# Reading the interface between a minibinder and a DUF1572 protein

The target is a bacterial DUF1572 domain-containing protein: MSHQITTQIALHLKQAYFGGNWTTSNFKDQVSNVTWQEANLAIKKGNSIAKLLFHCNYYINGLIPVLQGGTLDIKDKFSFESPVLTCEADWEQLKQKSWDEAELIASLIEKLPDSYLFDDFVEAKYGNYYRNFHGLIEHCHYHLGQIAIIKKEIKQ

The starting design is an 88-residue minibinder: GPPSFFKDDDVEEARAELRRLAREFQAAVAAGDYRRALDILDRLFELVNSTDALLPHYDLLLYAYEEVEAAVENGGDASFLYDEFSNI

Structure prediction before any mutation:
Amino acid sequence: MSHQITTQIALHLKQAYFGGNWTTSNFKDQVSNVTWQEANLAIKKGNSIAKLLFHCNYYINGLIPVLQGGTLDIKDKFSFESPVLTCEADWEQLKQKSWDEAELIASLIEKLPDSYLFDDFVEAKYGNYYRNFHGLIEHCHYHLGQIAIIKKEIKQ
Amino acid sequence: GPPSFFKDDDVEEARAELRRLAREFQAAVAAGDYRRALDILDRLFELVNSTDALLPHYDLLLYAYEEVEAAVENGGDASFLYDEFSNI
Repeated sequence: MSHQITTQIALHLKQAYFGGNWTTSNFKDQVSNVTWQEANLAIKKGNSIAKLLFHCNYYINGLIPVLQGGTLDIKDKFSFESPVLTCEADWEQLKQKSWDEAELIASLIEKLPDSYLFDDFVEAKYGNYYRNFHGLIEHCHYHLGQIAIIKKEIKQ
Repeated sequence: GPPSFFKDDDVEEARAELRRLAREFQAAVAAGDYRRALDILDRLFELVNSTDALLPHYDLLLYAYEEVEAAVENGGDASFLYDEFSNI
């Protein structure tokens, strides 16, 4: 069975996290020089870097059980309910969880046959797998841009 | 609306709350109650910052907050913000 498209989708998601994507901006590099105190800063009534990283990872975390034969159990209303960072170890834990789950979801996506991409994702109202995987990647790039701007404000 | 696993009943509740708070904000600025207007804006920020679908409203909220703060500081009139919120 062909996995050519699912392999490319998985690669693109990993690139948004670890580099090699077209925009040349990725989560791991963007936050590599961000301290836990900086990650907590909310600039101009906006979301912090830590909240945005948690928020992106929230949806990856929610999709992993679905790809393993389970259910979609996440709710949008909890997607910004990140734990408050109180030390560097809290920040390192959030980052490590994010990296580990990005690697895991990519390994699960590339194992799906390409033929699954046009099946309903969970229910018809959510569209197909192709739409949701690209939506996940699109969502990551959207918030990655916000993180880059917040970093610029903080480091000035 | 577009298909998405991100979209559920909580988003539509958040949209309804956004509109309700926007009308309360309009009433506050029309009445010149700028302290209440700032309190409502803080609630609007909380809603917008916790709901991806509402994030596009952030720039308007920030603009409104700065204008109301300036009106409080300088004794000015921010009632023009009534019309700025009419499309929410």

## The site

Binder helices 2 and 3 meet a target loop formed by K44, K45, G46 and N47, and binder D52 hydrogen-bonds to target H55, H139 and H143. The binder's N-terminal loop lays F5 and F6 on an aromatic patch around target Y59, while helix 1 begins beside target D76 and K77.

All structures and binding changes here come from a computer model's assessment of predicted interfaces, and none is measured. Each candidate carries one substitution in the parent, meaning the best design so far.

## The helices facing the target's lysines

Where does D to L at position 10 land relative to the parent? Below it in predicted binding. This helix 1 residue rests against target K77 as either aspartate or leucine. The substitution removes a negative charge beside a lysine, but the contacts themselves do not explain the drop.

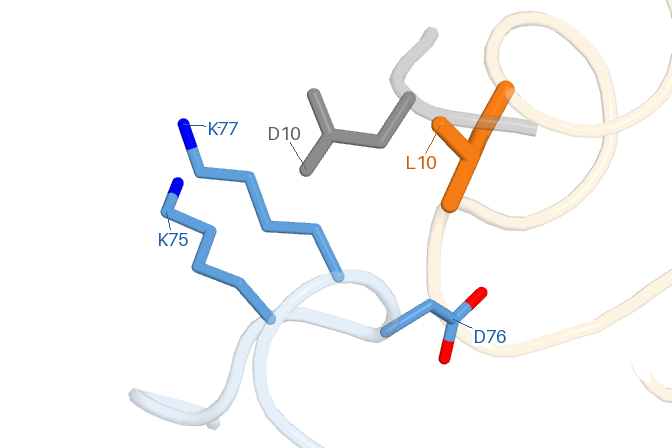
D to L at binder position 10, with the old side chain in gray, the new one in orange and target K75, D76 and K77 in blue. The close-ups each come from a single predicted structure, whose polar contacts are dashed; some don't hold up in repeat predictions, and the text doesn't count them.

Does N to Q at position 49 lose or gain affinity? It is predicted to lose a great deal. In helix 2, binder N49 lies against target G46 and N47, bonds to N47 through its own backbone, and hydrogen-bonds through its side chain to the backbone of target K45. Glutamine keeps everything except that side-chain bond, probably because its extra length misplaces the amide.

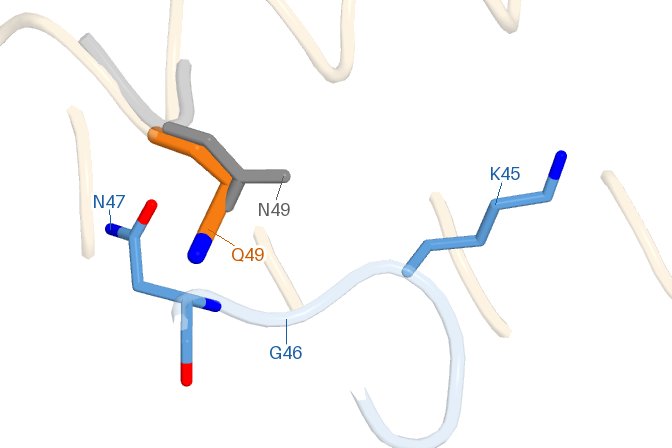
N to Q at binder position 49, beside target K45, G46 and N47.

What is the net effect on binding of F to L at position 45? Essentially none, as modelled. This helix 2 residue leans on target K45 before and after, so a smaller hydrophobic side chain seems able to cover the lysine's carbon chain about as well as a ring.

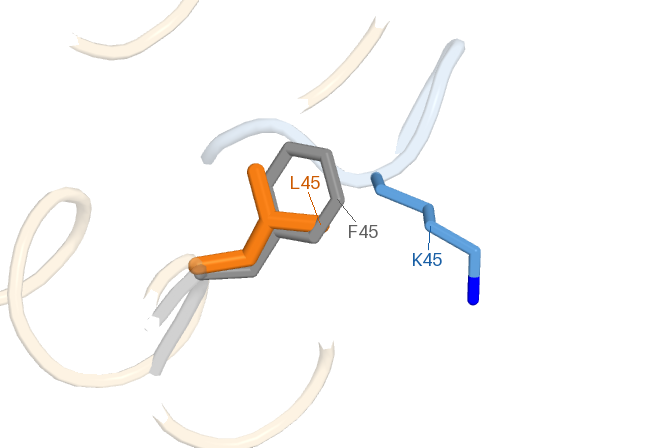
F to L at binder position 45, beside target K45.

Where does F to P at position 45 stand against the parent? It falls below in predicted binding. Proline still touches target K45, but binder D42 loses its salt bridge to that lysine, while binder T51 gains a hydrogen bond to target D76. Proline lacks the backbone NH that a helix uses, so it may distort helix 2.

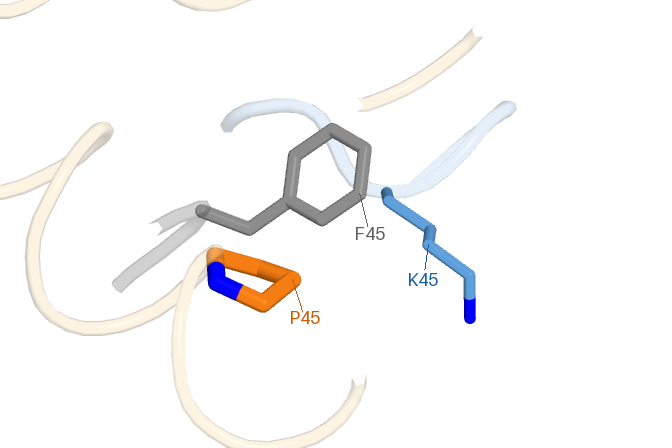
F to P at binder position 45, beside target K45.

Is affinity gained or lost with L to K at position 62? It is lost, according to the prediction. The leucine in helix 3 sits against target K44. The new lysine keeps that contact but brings positive charges together, and repulsion is the likely cost.

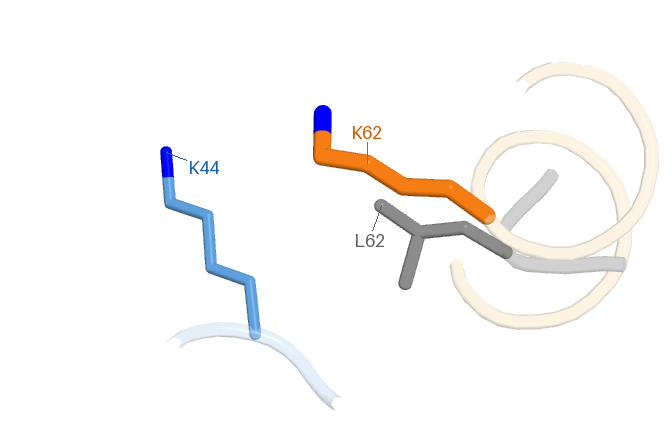
L to K at binder position 62, beside target K44.

## The N-terminal loop and the helical contacts

What does P to D at position 3 do to binding overall? The model finds no net effect. In the N-terminal loop, binder P3 touches target G127 and makes a backbone hydrogen bond to target R131. Aspartate gives up both and only grazes target K125. Binder P2 now meets G127 and R131 instead, which may compensate.

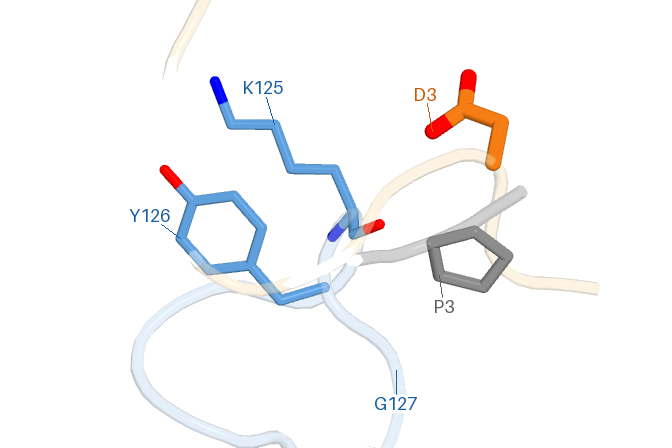
P to D at binder position 3, with target K125, Y126 and G127.

How does D to W at position 10 compare with the parent? Its predicted binding is on par. Tryptophan keeps the contact with target K77 and extends to target D76, whose backbone gains a hydrogen bond with binder D8. These additions, which leucine does not bring, may offset the loss of the aspartate.

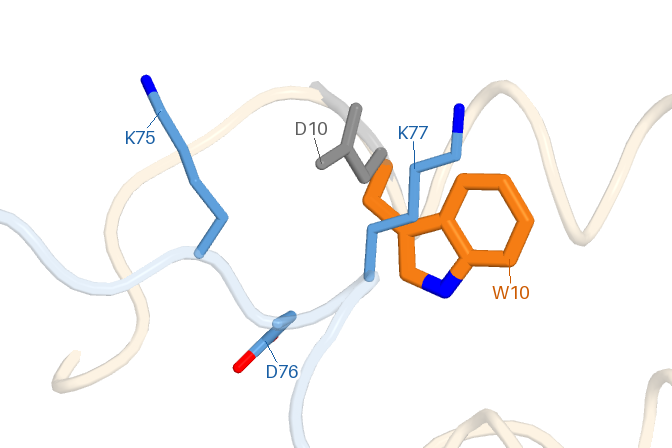
D to W at binder position 10, with target K75, D76 and K77.

Does the candidate with N to G at position 49 gain or lose affinity? It is expected to lose affinity. The backbone hydrogen bond to target N47 survives, but without a side chain there is no bond to target K45 and no packing against G46 or N47. Glycine may also loosen the helix.

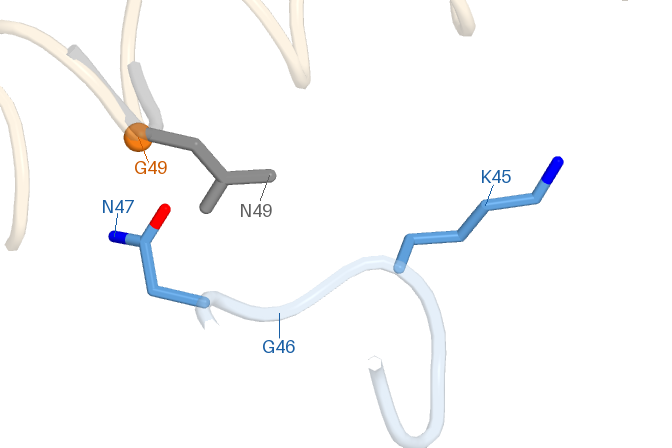
N to G at binder position 49, beside target K45, G46 and N47.

What is the net result of L to Y at position 55? Computed binding stays about the same. This helix 3 leucine only brushes target Y142, H143 and Q146, and tyrosine likewise skims Y142 and Q146. Binder F5 loses contact with target N132. The larger ring appears to find nothing firm to hold.

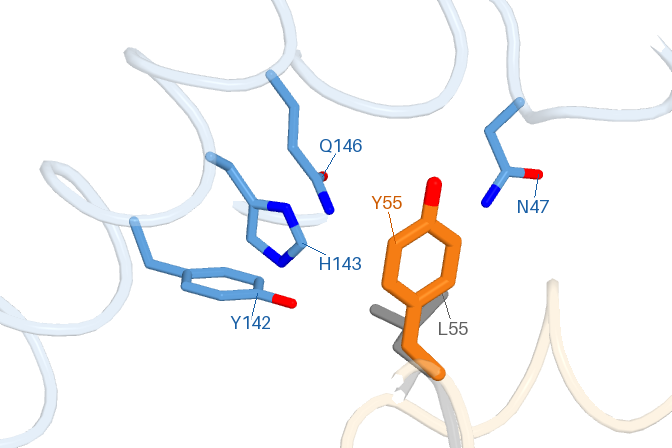
L to Y at binder position 55, with target N47, Y142, H143 and Q146.

Where does P to N at position 3 land? Level with the parent in the prediction. Asparagine drops the contact with target G127 but retains the backbone hydrogen bond to target R131. Together with the aspartate candidate, this suggests that little depends on having proline here.

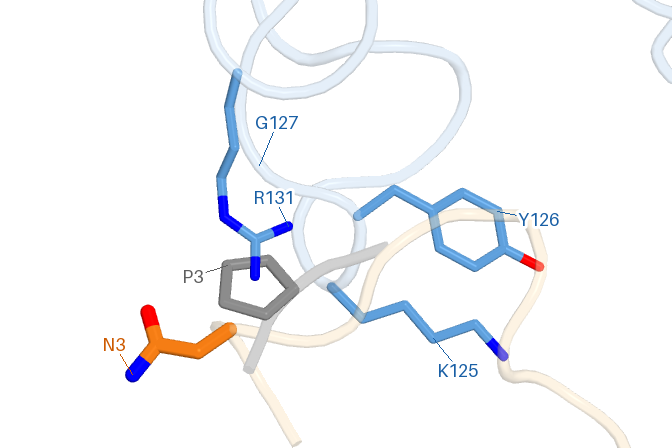
P to N at binder position 3, with target K125, Y126, G127 and R131.

## Around the turn between helices 2 and 3

Does T to R at position 51 lose or gain affinity? It gains predicted affinity, and this candidate becomes the parent. From the turn, threonine hardly reaches target F80, whereas arginine lies along target K77 and forms a salt bridge with target D76. Binder F5 loses its contact with target N132. The longer side chain plausibly helps by engaging a surface that threonine leaves unused.

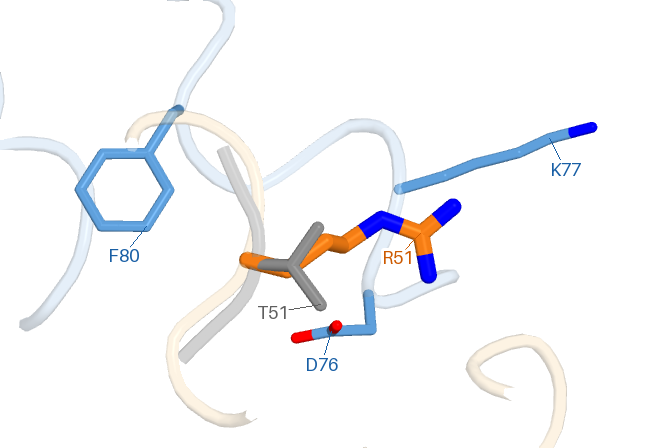
T to R at binder position 51, with target D76, K77 and F80.

What is the net effect of N to D at position 49 in this parent? A net loss in modelled binding. Aspartate preserves the contacts with target G46 and N47, but its charged side chain cannot donate a hydrogen bond, and the bond to the target K45 backbone disappears. Binder L55 and L62 also lose their packing against target Y142 and K44, respectively. Every replacement of N49 loses the K45 bond, making it the likely common cause.

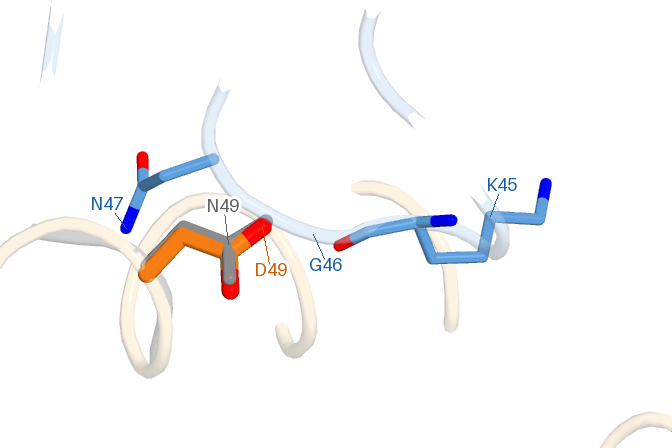
N to D at binder position 49, beside target K45, G46 and N47.

Where does L to E at position 55 stand relative to the parent? Above it in predicted binding, so E55 is carried forward alongside R51. The leucine rests on target Y142 in the R51 parent, while glutamate only grazes it. Binder F5 regains target N132, and binder R51 settles against target D76. Meanwhile, binder P3 loses target G127 and R131, and binder S4 loses a backbone bond to target K125. Glutamate may suit a partly exposed position, but these mixed changes do not clearly explain the gain.

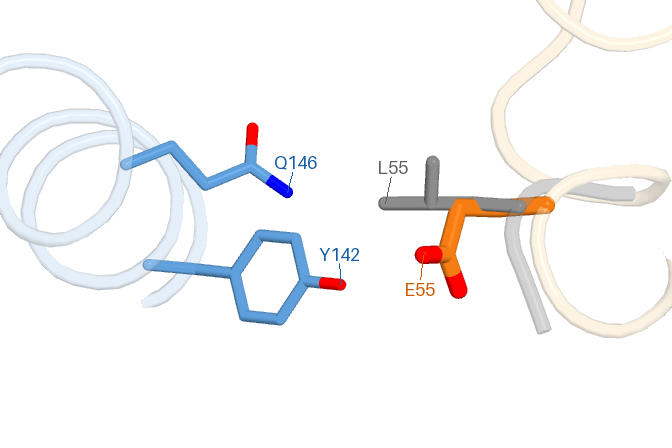
L to E at binder position 55, with target Y142 and Q146.

Is affinity gained or lost with R to W at position 51? Neither, in the prediction, and the parent keeps arginine. Both side chains lie against target D76 and K77. Hydrogen bonds appear between binder S4 and target D76 and between binder E55 and target Q146, while binder F5 trades target N132 for H139. Since uncharged tryptophan does as well, reach and packing may matter more here than charge.

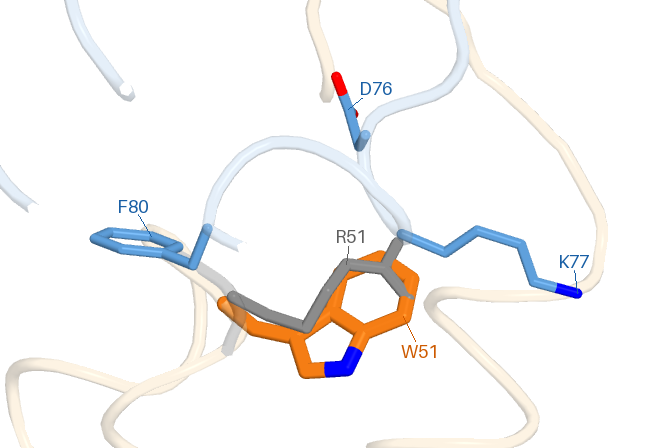
R to W at binder position 51, with target D76, K77 and F80.

## Helix 2 and the aromatic patch

What does D to R at position 39 do to binding overall? There is no net predicted change. Neither side chain makes lasting contact with the target from this part of helix 2, which probably explains why reversing the charge is tolerated. Binder P3 and S4 recover backbone hydrogen bonds to target R131 and K125, respectively, without evident benefit.

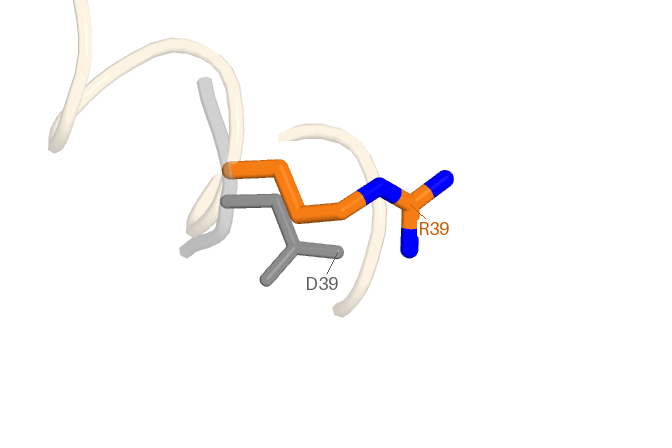
D to R at binder position 39, with no target residue near enough to draw.

How does F to D at position 6 compare with the parent? It is on par in computed binding. In the parent, this loop phenylalanine nestles among target Y59, L72, I74 and Y126. Aspartate leaves them and sits against target D76, a like charge. New hydrogen bonds from binder S4 to target N132 and from binder E55 to target Y142 may compensate, though the contacts do not fully account for such tolerance.

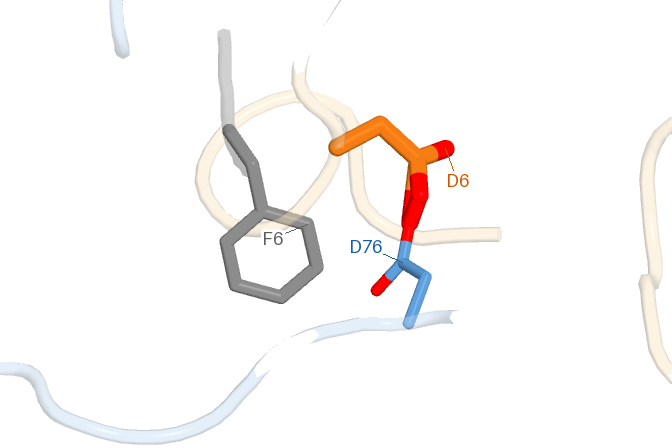
F to D at binder position 6, beside target D76, with the old binder laid onto the new pose.

Does S to Y at position 50 lose or gain affinity? It suffers a large predicted loss. At the end of helix 2, serine lightly touches target D76, K77, S79 and F80. Tyrosine presses against F80 and hydrogen-bonds to target K51, while binder F6 gains contact with target L63 and binder R51 forms a salt bridge with target D76. These added contacts do not explain the loss, although the bulky ring may crowd a tight space.

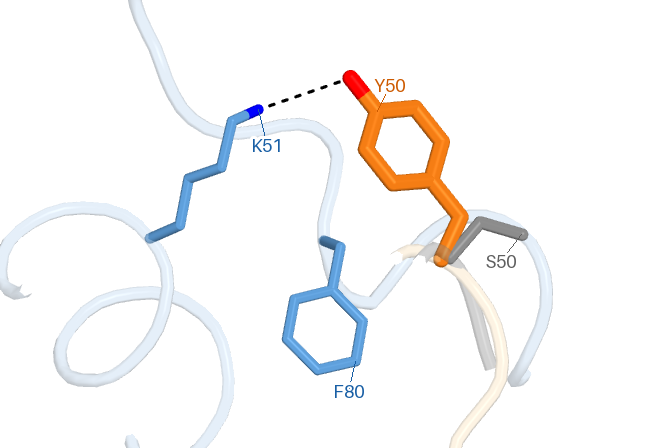
S to Y at binder position 50, with target K51 and F80.

## The interface as a whole

The best design carries T to R at position 51 and L to E at position 55, and is predicted to bind better than the start, with a confidently modelled interface.

Its sequence is: GPPSFFKDDDVEEARAELRRLAREFQAAVAAGDYRRALDILDRLFELVNSRDALEPHYDLLLYAYEEVEAAVENGGDASFLYDEFSNI

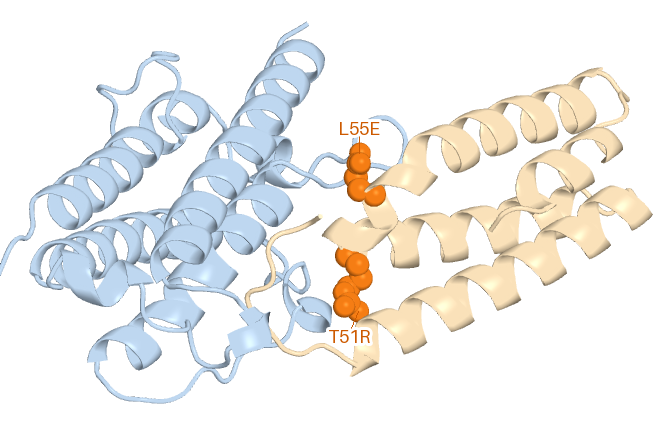
The final complex, with the target in pale blue, the binder in pale orange and the substituted binder side chains R51 and E55 as orange spheres.

Against the target's K44 to N47 loop, the predictions favor asparagine at binder position 49, apparently for a hydrogen-bond donor of just the length to reach the target K45 backbone. They also favor hydrophobic side chains against the loop's lysines, with F or L at binder position 45 and L at 62. The salt bridge from binder D42, the loop contacts of binder Y58 and Y65, the bonds from binder D52 to the target's histidines and the aromatic packing of binder F5 all feature in the best design, though no candidate substitutes these residues.

Beside target D76 and K77, the predictions favor a large side chain such as R or W at binder position 51, and D or W over L at 10. At binder position 55 they prefer glutamate to leucine, while positions 3, 6 and 39 tolerate the substitutions tried. They argue against replacing binder N49, putting proline into helix 2 at position 45, placing a positive charge at 62 beside target K44, or swapping the small serine at 50 for a bulky ring.